# Mutating a minibinder against bacteriophage Gp15 protein

The target is the bacteriophage Gp15 protein from Acidaminococcaceae, possibly a single domain of it.

Target sequence: MVDAKKIEFEFKKYMDIYKADPELGHLMQQMTFQELFNEKFMKENSKFASMDDMLFKSDFGLTNPLEIEKVNQDKWNAFIAKNTECENWHQFGKLAMIEWMKTVIDLWAQLKEKRAKDAKNAKKAEKKAQKEKE

Starting binder sequence: SEIAKEIVKKLKNLINNPDFAGALYFTIFMVEDELEDGKNPEMAKELVKALRRFARRVSDVIDSSSSSDESISKLVEELLEEVEEIIEKYE

Computed backbone of the complex, before any changes:
Amino acid sequence: MVDAKKIEFEFKKYMDIYKADPELGHLMQQMTFQELFNEKFMKENSKFASMDDMLFKSDFGLTNPLEIEKVNQDKWNAFIAKNTECENWHQFGKLAMIEWMKTVIDLWAQLKEKRAKDAKNAKKAEKKAQKEKE
Amino acid sequence: SEIAKEIVKKLKNLINNPDFAGALYFTIFMVEDELEDGKNPEMAKELVKALRRFARRVSDVIDSSSSSDESISKLVEELLEEVEEIIEKYE
């Protein structure tokens, strides 16, 4: 079982980071359902290989994720509790958001590091070219 | 409030987002956390109910296999009106 207080703390922590950086906020607006409940997340945090696998094996006849809202929520939450370490759908969704936000932050940090490296290499090339003219 | 304005802005962009489910669930989880932890938990409950009802109605349109952008656009407009009414009630 995951710690509900830890999930709430981490969700707020990452949401605060996203609110403070407009570029990160913009990237989160483009999040798809498959990015949120990606295969890595599903394999690490559920008994299923993917979200499609979960929907199929739930046996509620679900063909798209919005149909979750049509299912009896007590039954859906019981299914989640049986097949994940989370207590309910809300907790599972927040965990997915935390893990996705971590992923985007890490990718953004790597991109900024690459941009800095590329700028250094461009300056080295300019210096070398100027030296060769002398 | 500023959160309410962000919800309205995000909802207006839903029609242009080909993956409604991603944007919608992000909005639901955000509203549940930010407003329930904040100053107006009753407003948050009503907003979440409206968003979940919208998800059910969009799901029905998709399942009908005769879905159209006009049907979803109408549902978005109705949701926006409902959200604004809820916000005004609690201002």

Every structure and outcome here comes from computation, and none has been confirmed by experiment.

## 1. A21V, Y25K and R52E

Problem: What happens when the starting binder takes A21V and Y25K in helix 2 and R52E in helix 3?

Solution: The trio is predicted to diminish binding sharply, leaving no reliable pose. In the starting design, A21 rests on target F33 and L66, and R52 forms a salt bridge with target E69. Y25 lies against target F33, E69 and W89, hydrogen-bonding to E69 and the P65 backbone. Losing the ring or placing an acid beside E69 could each be costly, but the effects cannot be separated. The starting design remains the current lead.

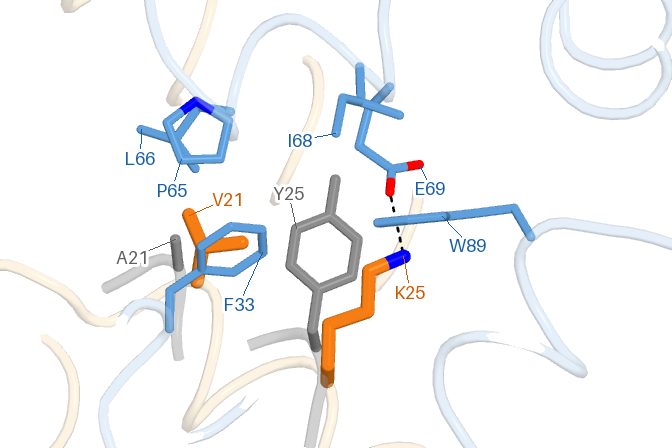
Y25K and A21V near target F33, L66, E69 and W89, with old side chains in gray, new ones in orange and target residues in blue. Dashes in these pictures mark polar contacts in a single prediction; some don't hold up in repeat predictions, and the text doesn't count them.

## 2. F26D

Problem: How does the binder fare with F26D in helix 2?

Solution: Predicted binding drops steeply, and the candidate cannot be placed with confidence. F26 normally nestles among target M28, M31 and M97. These methionines offer a carboxylate nothing to replace its surrounding water, which probably explains the loss. The mutation is discarded.

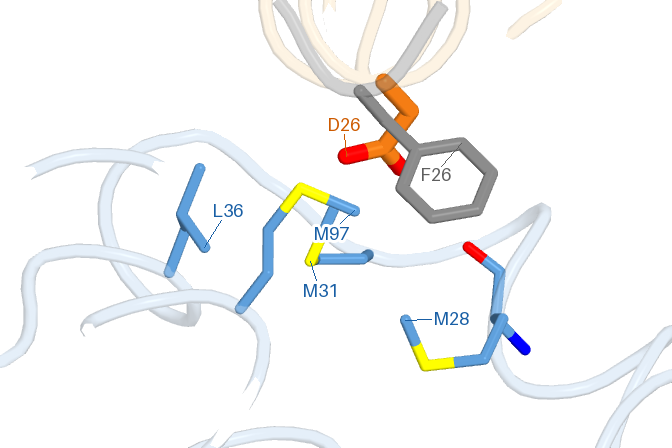
F26D, laid onto the earlier design's pose, with target M28, M31, L36 and M97.

## 3. D33Q

Problem: Does neutralizing a helix 2 acid with D33Q make a difference?

Solution: Binding is predicted to stay about level. Binder D33 touches target F11 and forms a salt bridge with K94, but also sits near the like-charged E8. Glutamine keeps the F11 contact and hydrogen-bonds to K94, so the lost attraction and the relieved repulsion may cancel. The current lead is unchanged.

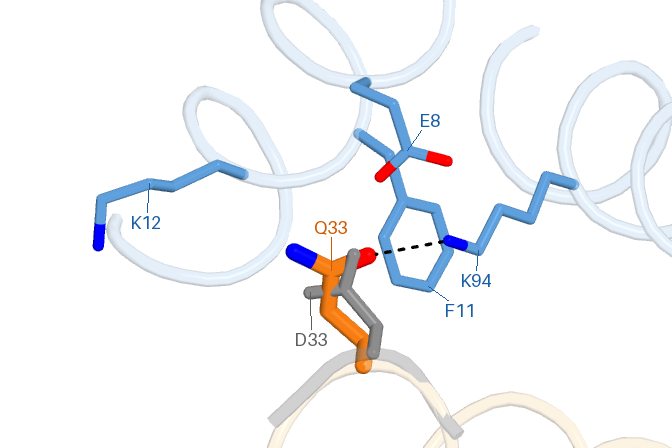
D33Q beside target E8, F11, K12 and K94.

## 4. F26H, R56L and D63V

Problem: What comes of pairing F26H in helix 2 with R56L and D63V in helix 3?

Solution: Together they are predicted to diminish binding, and the pose becomes uncertain. Histidine puts a more polar ring where F26 meets the target's methionines. Leucine replaces an arginine lying along target E69 and K70, while valine can form neither D63's hydrogen bond to target N64 nor its salt bridge with K70. Any of these could contribute, and none is kept.

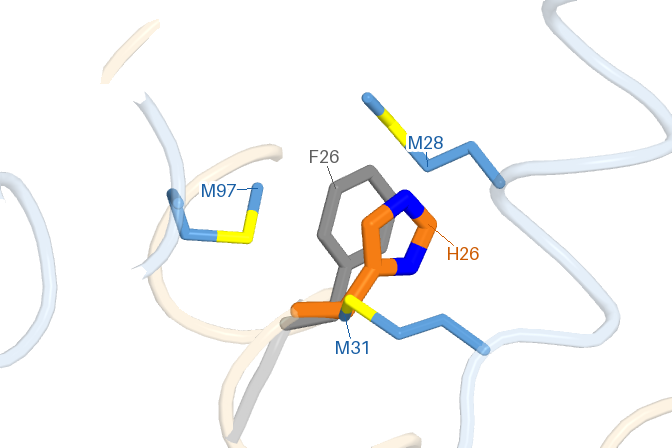
F26H among target M28, M31 and M97.

## 5. E34D

Problem: What does shortening a helix 2 acid with E34D do?

Solution: It leaves predicted binding essentially unchanged. Aspartate still reaches target K19 for the salt bridge that glutamate made. The neighboring bridge from binder D33 to target K94 disappears, again suggesting that this pairing is dispensable. The current lead keeps E34.

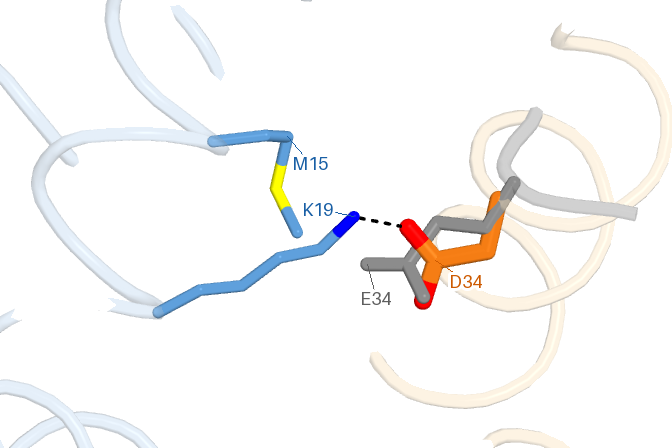
E34D with target M15 and K19.

## 6. D19Y

Problem: How does D19Y, in the loop before helix 2, affect the binder?

Solution: This mutation is predicted to diminish binding greatly, and no dependable complex emerges. Binder D19 sits against target T32, itself in a loop. A bulky ring may not fit there, or aspartate may help stabilize the start of helix 2, as it often does in such positions. D19 stays.

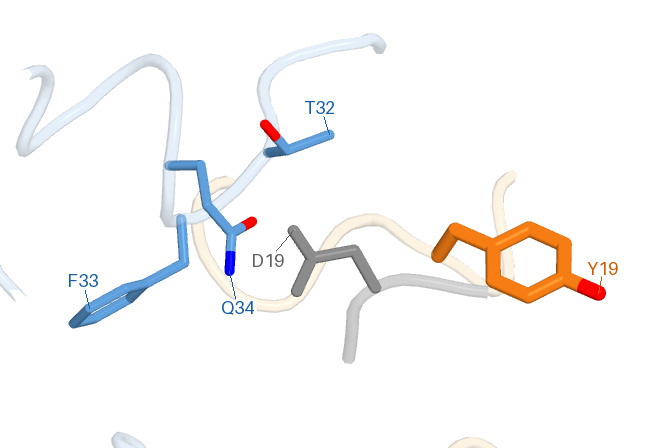
D19Y next to target T32, F33 and Q34.

## 7. L24A, E32D and R52L

Problem: What is the effect of L24A and E32D in helix 2 combined with R52L in helix 3?

Solution: A large loss of binding is predicted, with no trustworthy placement on the target. In the current lead, L24 only grazes target L66, E32 hydrogen-bonds to target H90, and R52 pairs with target E69. Aspartate may fall short of H90, and leucine cannot make a salt bridge. No single mutation can be blamed, and all three are dropped.

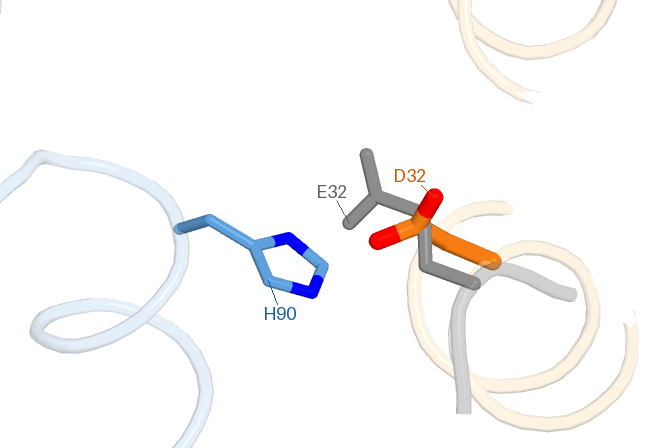
E32D beside target H90.

## 8. M30Q, E32R and S59E

Problem: How do M30Q and E32R in helix 2 perform alongside S59E in helix 3?

Solution: The set is predicted to diminish binding severely, and its docking is unresolved. Beforehand, binder M30 contacts target M15, E32 contacts target H90, and S59 fits against target L66 and E67. The mutations make a nonpolar contact polar, reverse a charge and put an acid near E67, so the cause is ambiguous. The current lead stands.

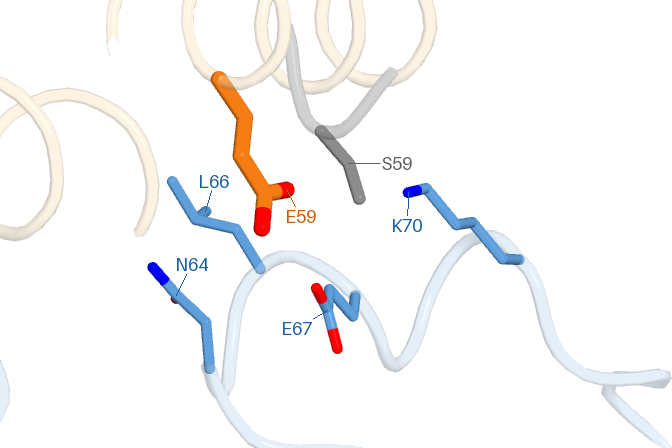
S59E near target N64, L66, E67 and K70.

## 9. D37P

Problem: What follows from placing proline at the end of helix 2 with D37P?

Solution: Predicted binding hardly moves. Binder D37 forms a salt bridge with target K12, whereas proline makes no lasting contact. The bridge seems to add little, as is common for exposed charge pairs at an interface's edge. The mutation is not adopted.

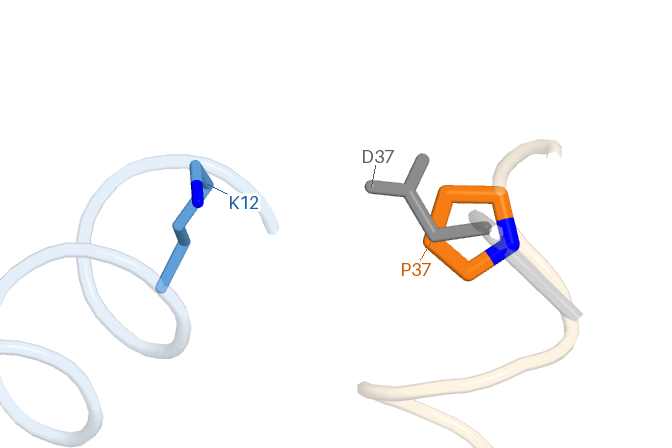
D37P with target K12.

## 10. A21Y

Problem: What does A21Y, early in helix 2, do to the design?

Solution: Tyrosine is predicted to diminish binding, and the model settles on no clear pose. Binder A21 tucks between target F33 and L66. Although those neighbors are hydrophobic, the space is probably too tight for an aromatic ring. The current lead retains alanine.

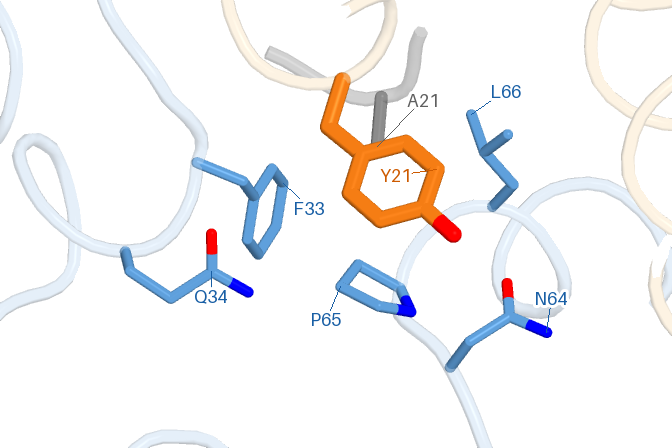
A21Y near target F33, Q34, N64, P65 and L66.

## 11. F26I

Problem: How does a branched aliphatic side chain, introduced by F26I, compare in helix 2?

Solution: The two designs are predicted to bind about equally. Isoleucine keeps the contact with target M31 but loses M28 and M97. Elsewhere, binder D19 gains a contact with target F33, and binder E36 hydrogen-bonds to target H90, perhaps compensating. Taken with the aspartate and histidine candidates, this suggests that nonpolar character matters more here than a ring. F26 is retained.

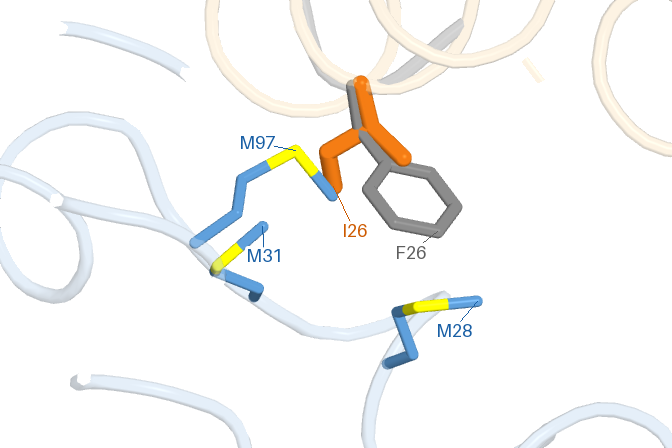
F26I among target M28, M31 and M97.

## 12. G22L

Problem: What happens when G22L adds a side chain to helix 2?

Solution: No appreciable change in binding is predicted. Glycine merely brushes target M31, T32 and F33, while leucine presses against them. Binder L24 now reaches target L66, and Y25 reaches target L36 and F37. However, binder A21 loses target F33 and L66, and Y25 loses its hydrogen bond to the target P65 backbone. Gains and losses appear to balance, so the current lead keeps glycine.

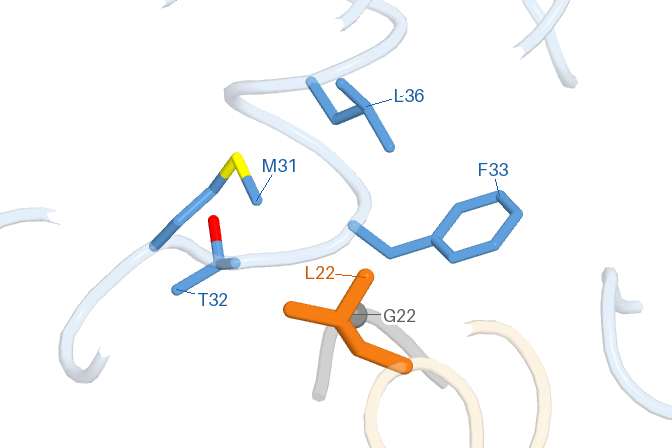
G22L beside target M31, T32, F33 and L36.

## 13. Y25V, D60Q and D63S

Problem: What results from Y25V in helix 2 together with D60Q and D63S in helix 3?

Solution: These mutations are predicted to diminish binding drastically, with no convincing bound arrangement. Valine lacks both the reach of Y25 toward target F33 and W89 and its hydrogen-bonding hydroxyl. D60Q and D63S remove the acids paired with target K70. Both candidates lacking Y25 fare badly, which hints at its importance, though each carries other mutations. The set is rejected.

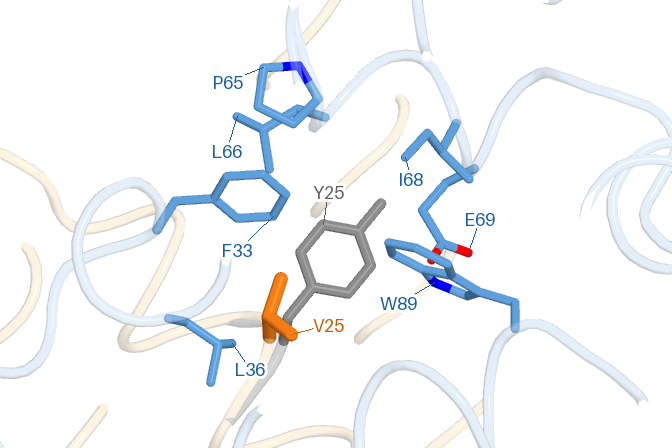
Y25V near target F33, L36, P65, L66, E69 and W89.

## 14. A55K

Problem: How does the binder respond to A55K in helix 3?

Solution: Predicted binding falls a long way, and the binder's position becomes doubtful. A55 lies directly against target E69. Lysine might seem a natural partner for that acid, but a long side chain probably cannot fit where the surfaces approach so closely. A55 is kept.

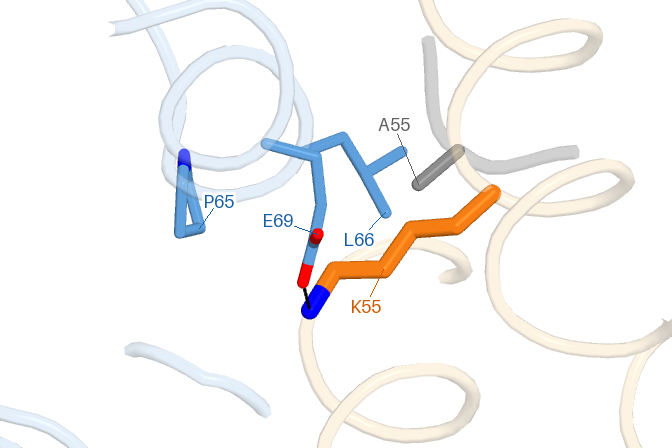
A55K with target P65, L66 and E69.

## 15. E32R

Problem: What does the helix 2 charge reversal E32R do on its own?

Solution: It is predicted to boost binding greatly. Glutamate touches and hydrogen-bonds to target H90. Arginine still lies against H90, but also forms a salt bridge with target E69 and a hydrogen bond to Q73, so its length and positive charge both seem useful.

The pose shifts as well. Binder L24 gains target L66, and A21 leaves target F33. Binder Y25 gives up its hydrogen bonds to target P65 and E69 while gaining contact with L36 and F37. The loss in candidate 8 therefore probably came from M30Q, S59E or their combination with E32R. This candidate becomes the current lead.

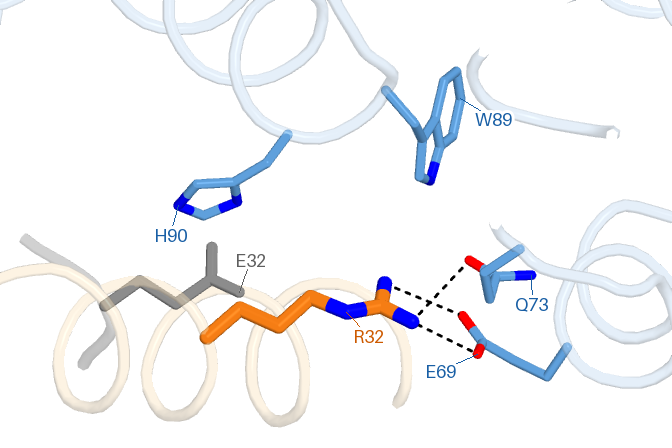
E32R with target E69, Q73, W89 and H90.

## 16. A21D, S59A and D63R

Problem: With R32 in place, what do A21D in helix 2 and S59A and D63R in helix 3 do?

Solution: The combination is predicted to boost binding. Binder D63 pairs with target K70 but sits near the like-charged E67. Arginine turns that repulsion into a salt bridge with E67 and hydrogen-bonds to the target G61 backbone. Binder D21 keeps alanine's contact with target L66, and A59 only skims target L66, E67 and K70. D63R offers the clearest chemical explanation, but it is not tested alone. All three mutations enter the current lead.

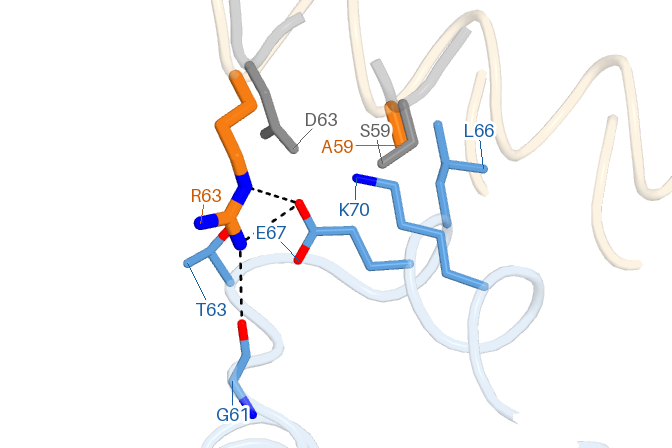
D63R and S59A near target G61, T63, L66, E67 and K70.

## 17. G22S

Problem: How does G22S in helix 2 affect the current lead?

Solution: Serine is predicted to diminish binding substantially. Where glycine only grazes target F33, serine touches target T32 and hydrogen-bonds to the F33 backbone. Meanwhile, binder D19 loses its own bond to that backbone, and binder R32 loses its bond to target Q73. The hydroxyl may be displacing a better arrangement. Size alone is a poor explanation, since leucine was tolerated, albeit in an earlier design. G22 stays.

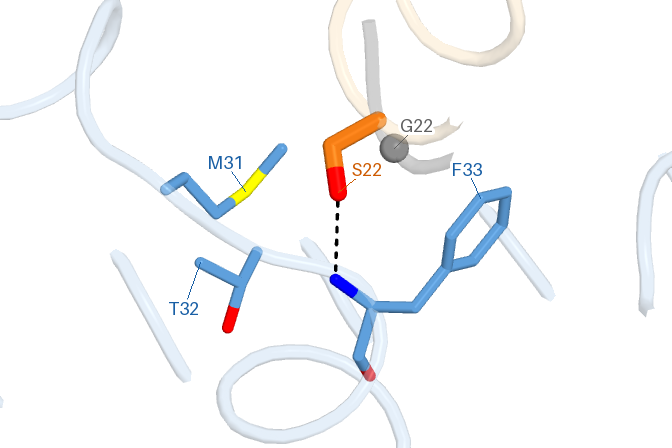
G22S beside target M31, T32 and F33.

## 18. D19N, E34Y and I86A

Problem: What is the outcome of D19N in the loop, E34Y in helix 2 and I86A in helix 4?

Solution: A steep decline in binding is predicted. Asparagine still touches target T32 but hydrogen-bonds to the target backbone at Q30 instead of F33. Binder positions 34 and 86 make no consistent target contact before or after, though I86A could loosen the binder's own fold. Binder F20 loses target L66, R32 loses target Q73, and F26 trades target L36 for M28 and M97. The responsible mutation is unclear, and the current lead is unchanged.

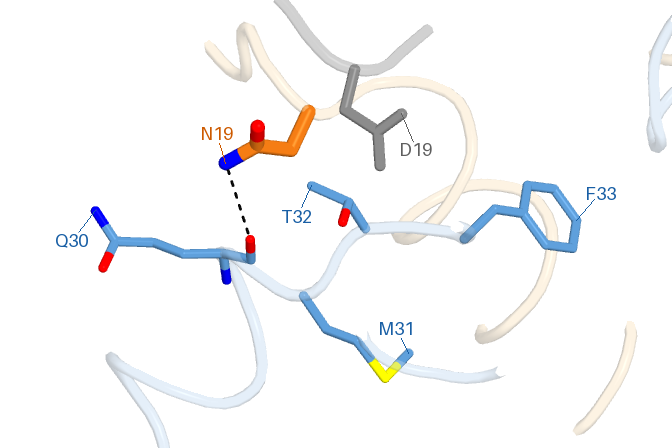
D19N near target Q30, M31, T32 and F33.

## The final design

Candidate 16 is the best overall, carrying A21D, E32R, S59A and D63R. It is predicted to bind far better than the starting design, with a confidently modelled interface.

Final binder sequence: SEIAKEIVKKLKNLINNPDFDGALYFTIFMVRDELEDGKNPEMAKELVKALRRFARRVADVIRSSSSSDESISKLVEELLEEVEEIIEKYE

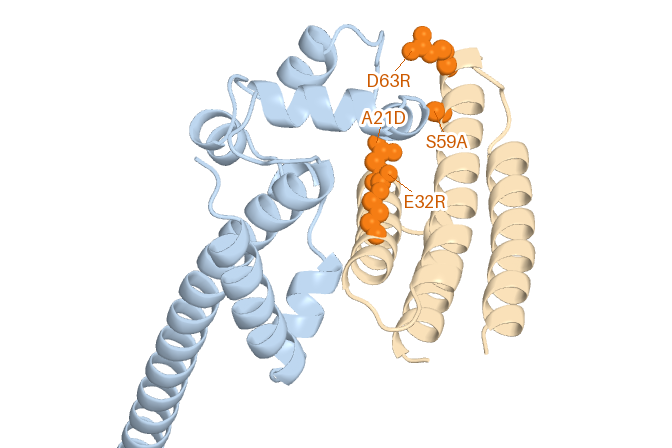
The final complex, with the target in pale blue, the binder in pale orange and side chains that differ from the start as orange spheres.

## What this target wants from a binder

The predictions favor a hydrophobic face on helix 2. Binder F20 and L24 cover target L66, Y25 meets target F33, L36, F37 and W89, and F29 lies against target F11 and the helix running from H90 to M97. Position 26, beside target M31, suits a nonpolar residue such as phenylalanine or isoleucine.

Around that face, they favor long positive side chains reaching the target's acids. Binder R32, the only mutation that improves the prediction alone, joins R52 at target E69, while R63 pairs with target E67. Binder D19 and G22 are best preserved, leaving D19 bonded to the target F33 backbone. The salt bridges from binder positions 33 and 37 appear to matter little.

The predictions disfavor bulky side chains at binder positions 19, 21 and 55, an acid at 26, and serine at 22 in the final design. An added hydrogen bond or a seemingly matched charge appears useful only when it fits without disturbing neighboring contacts.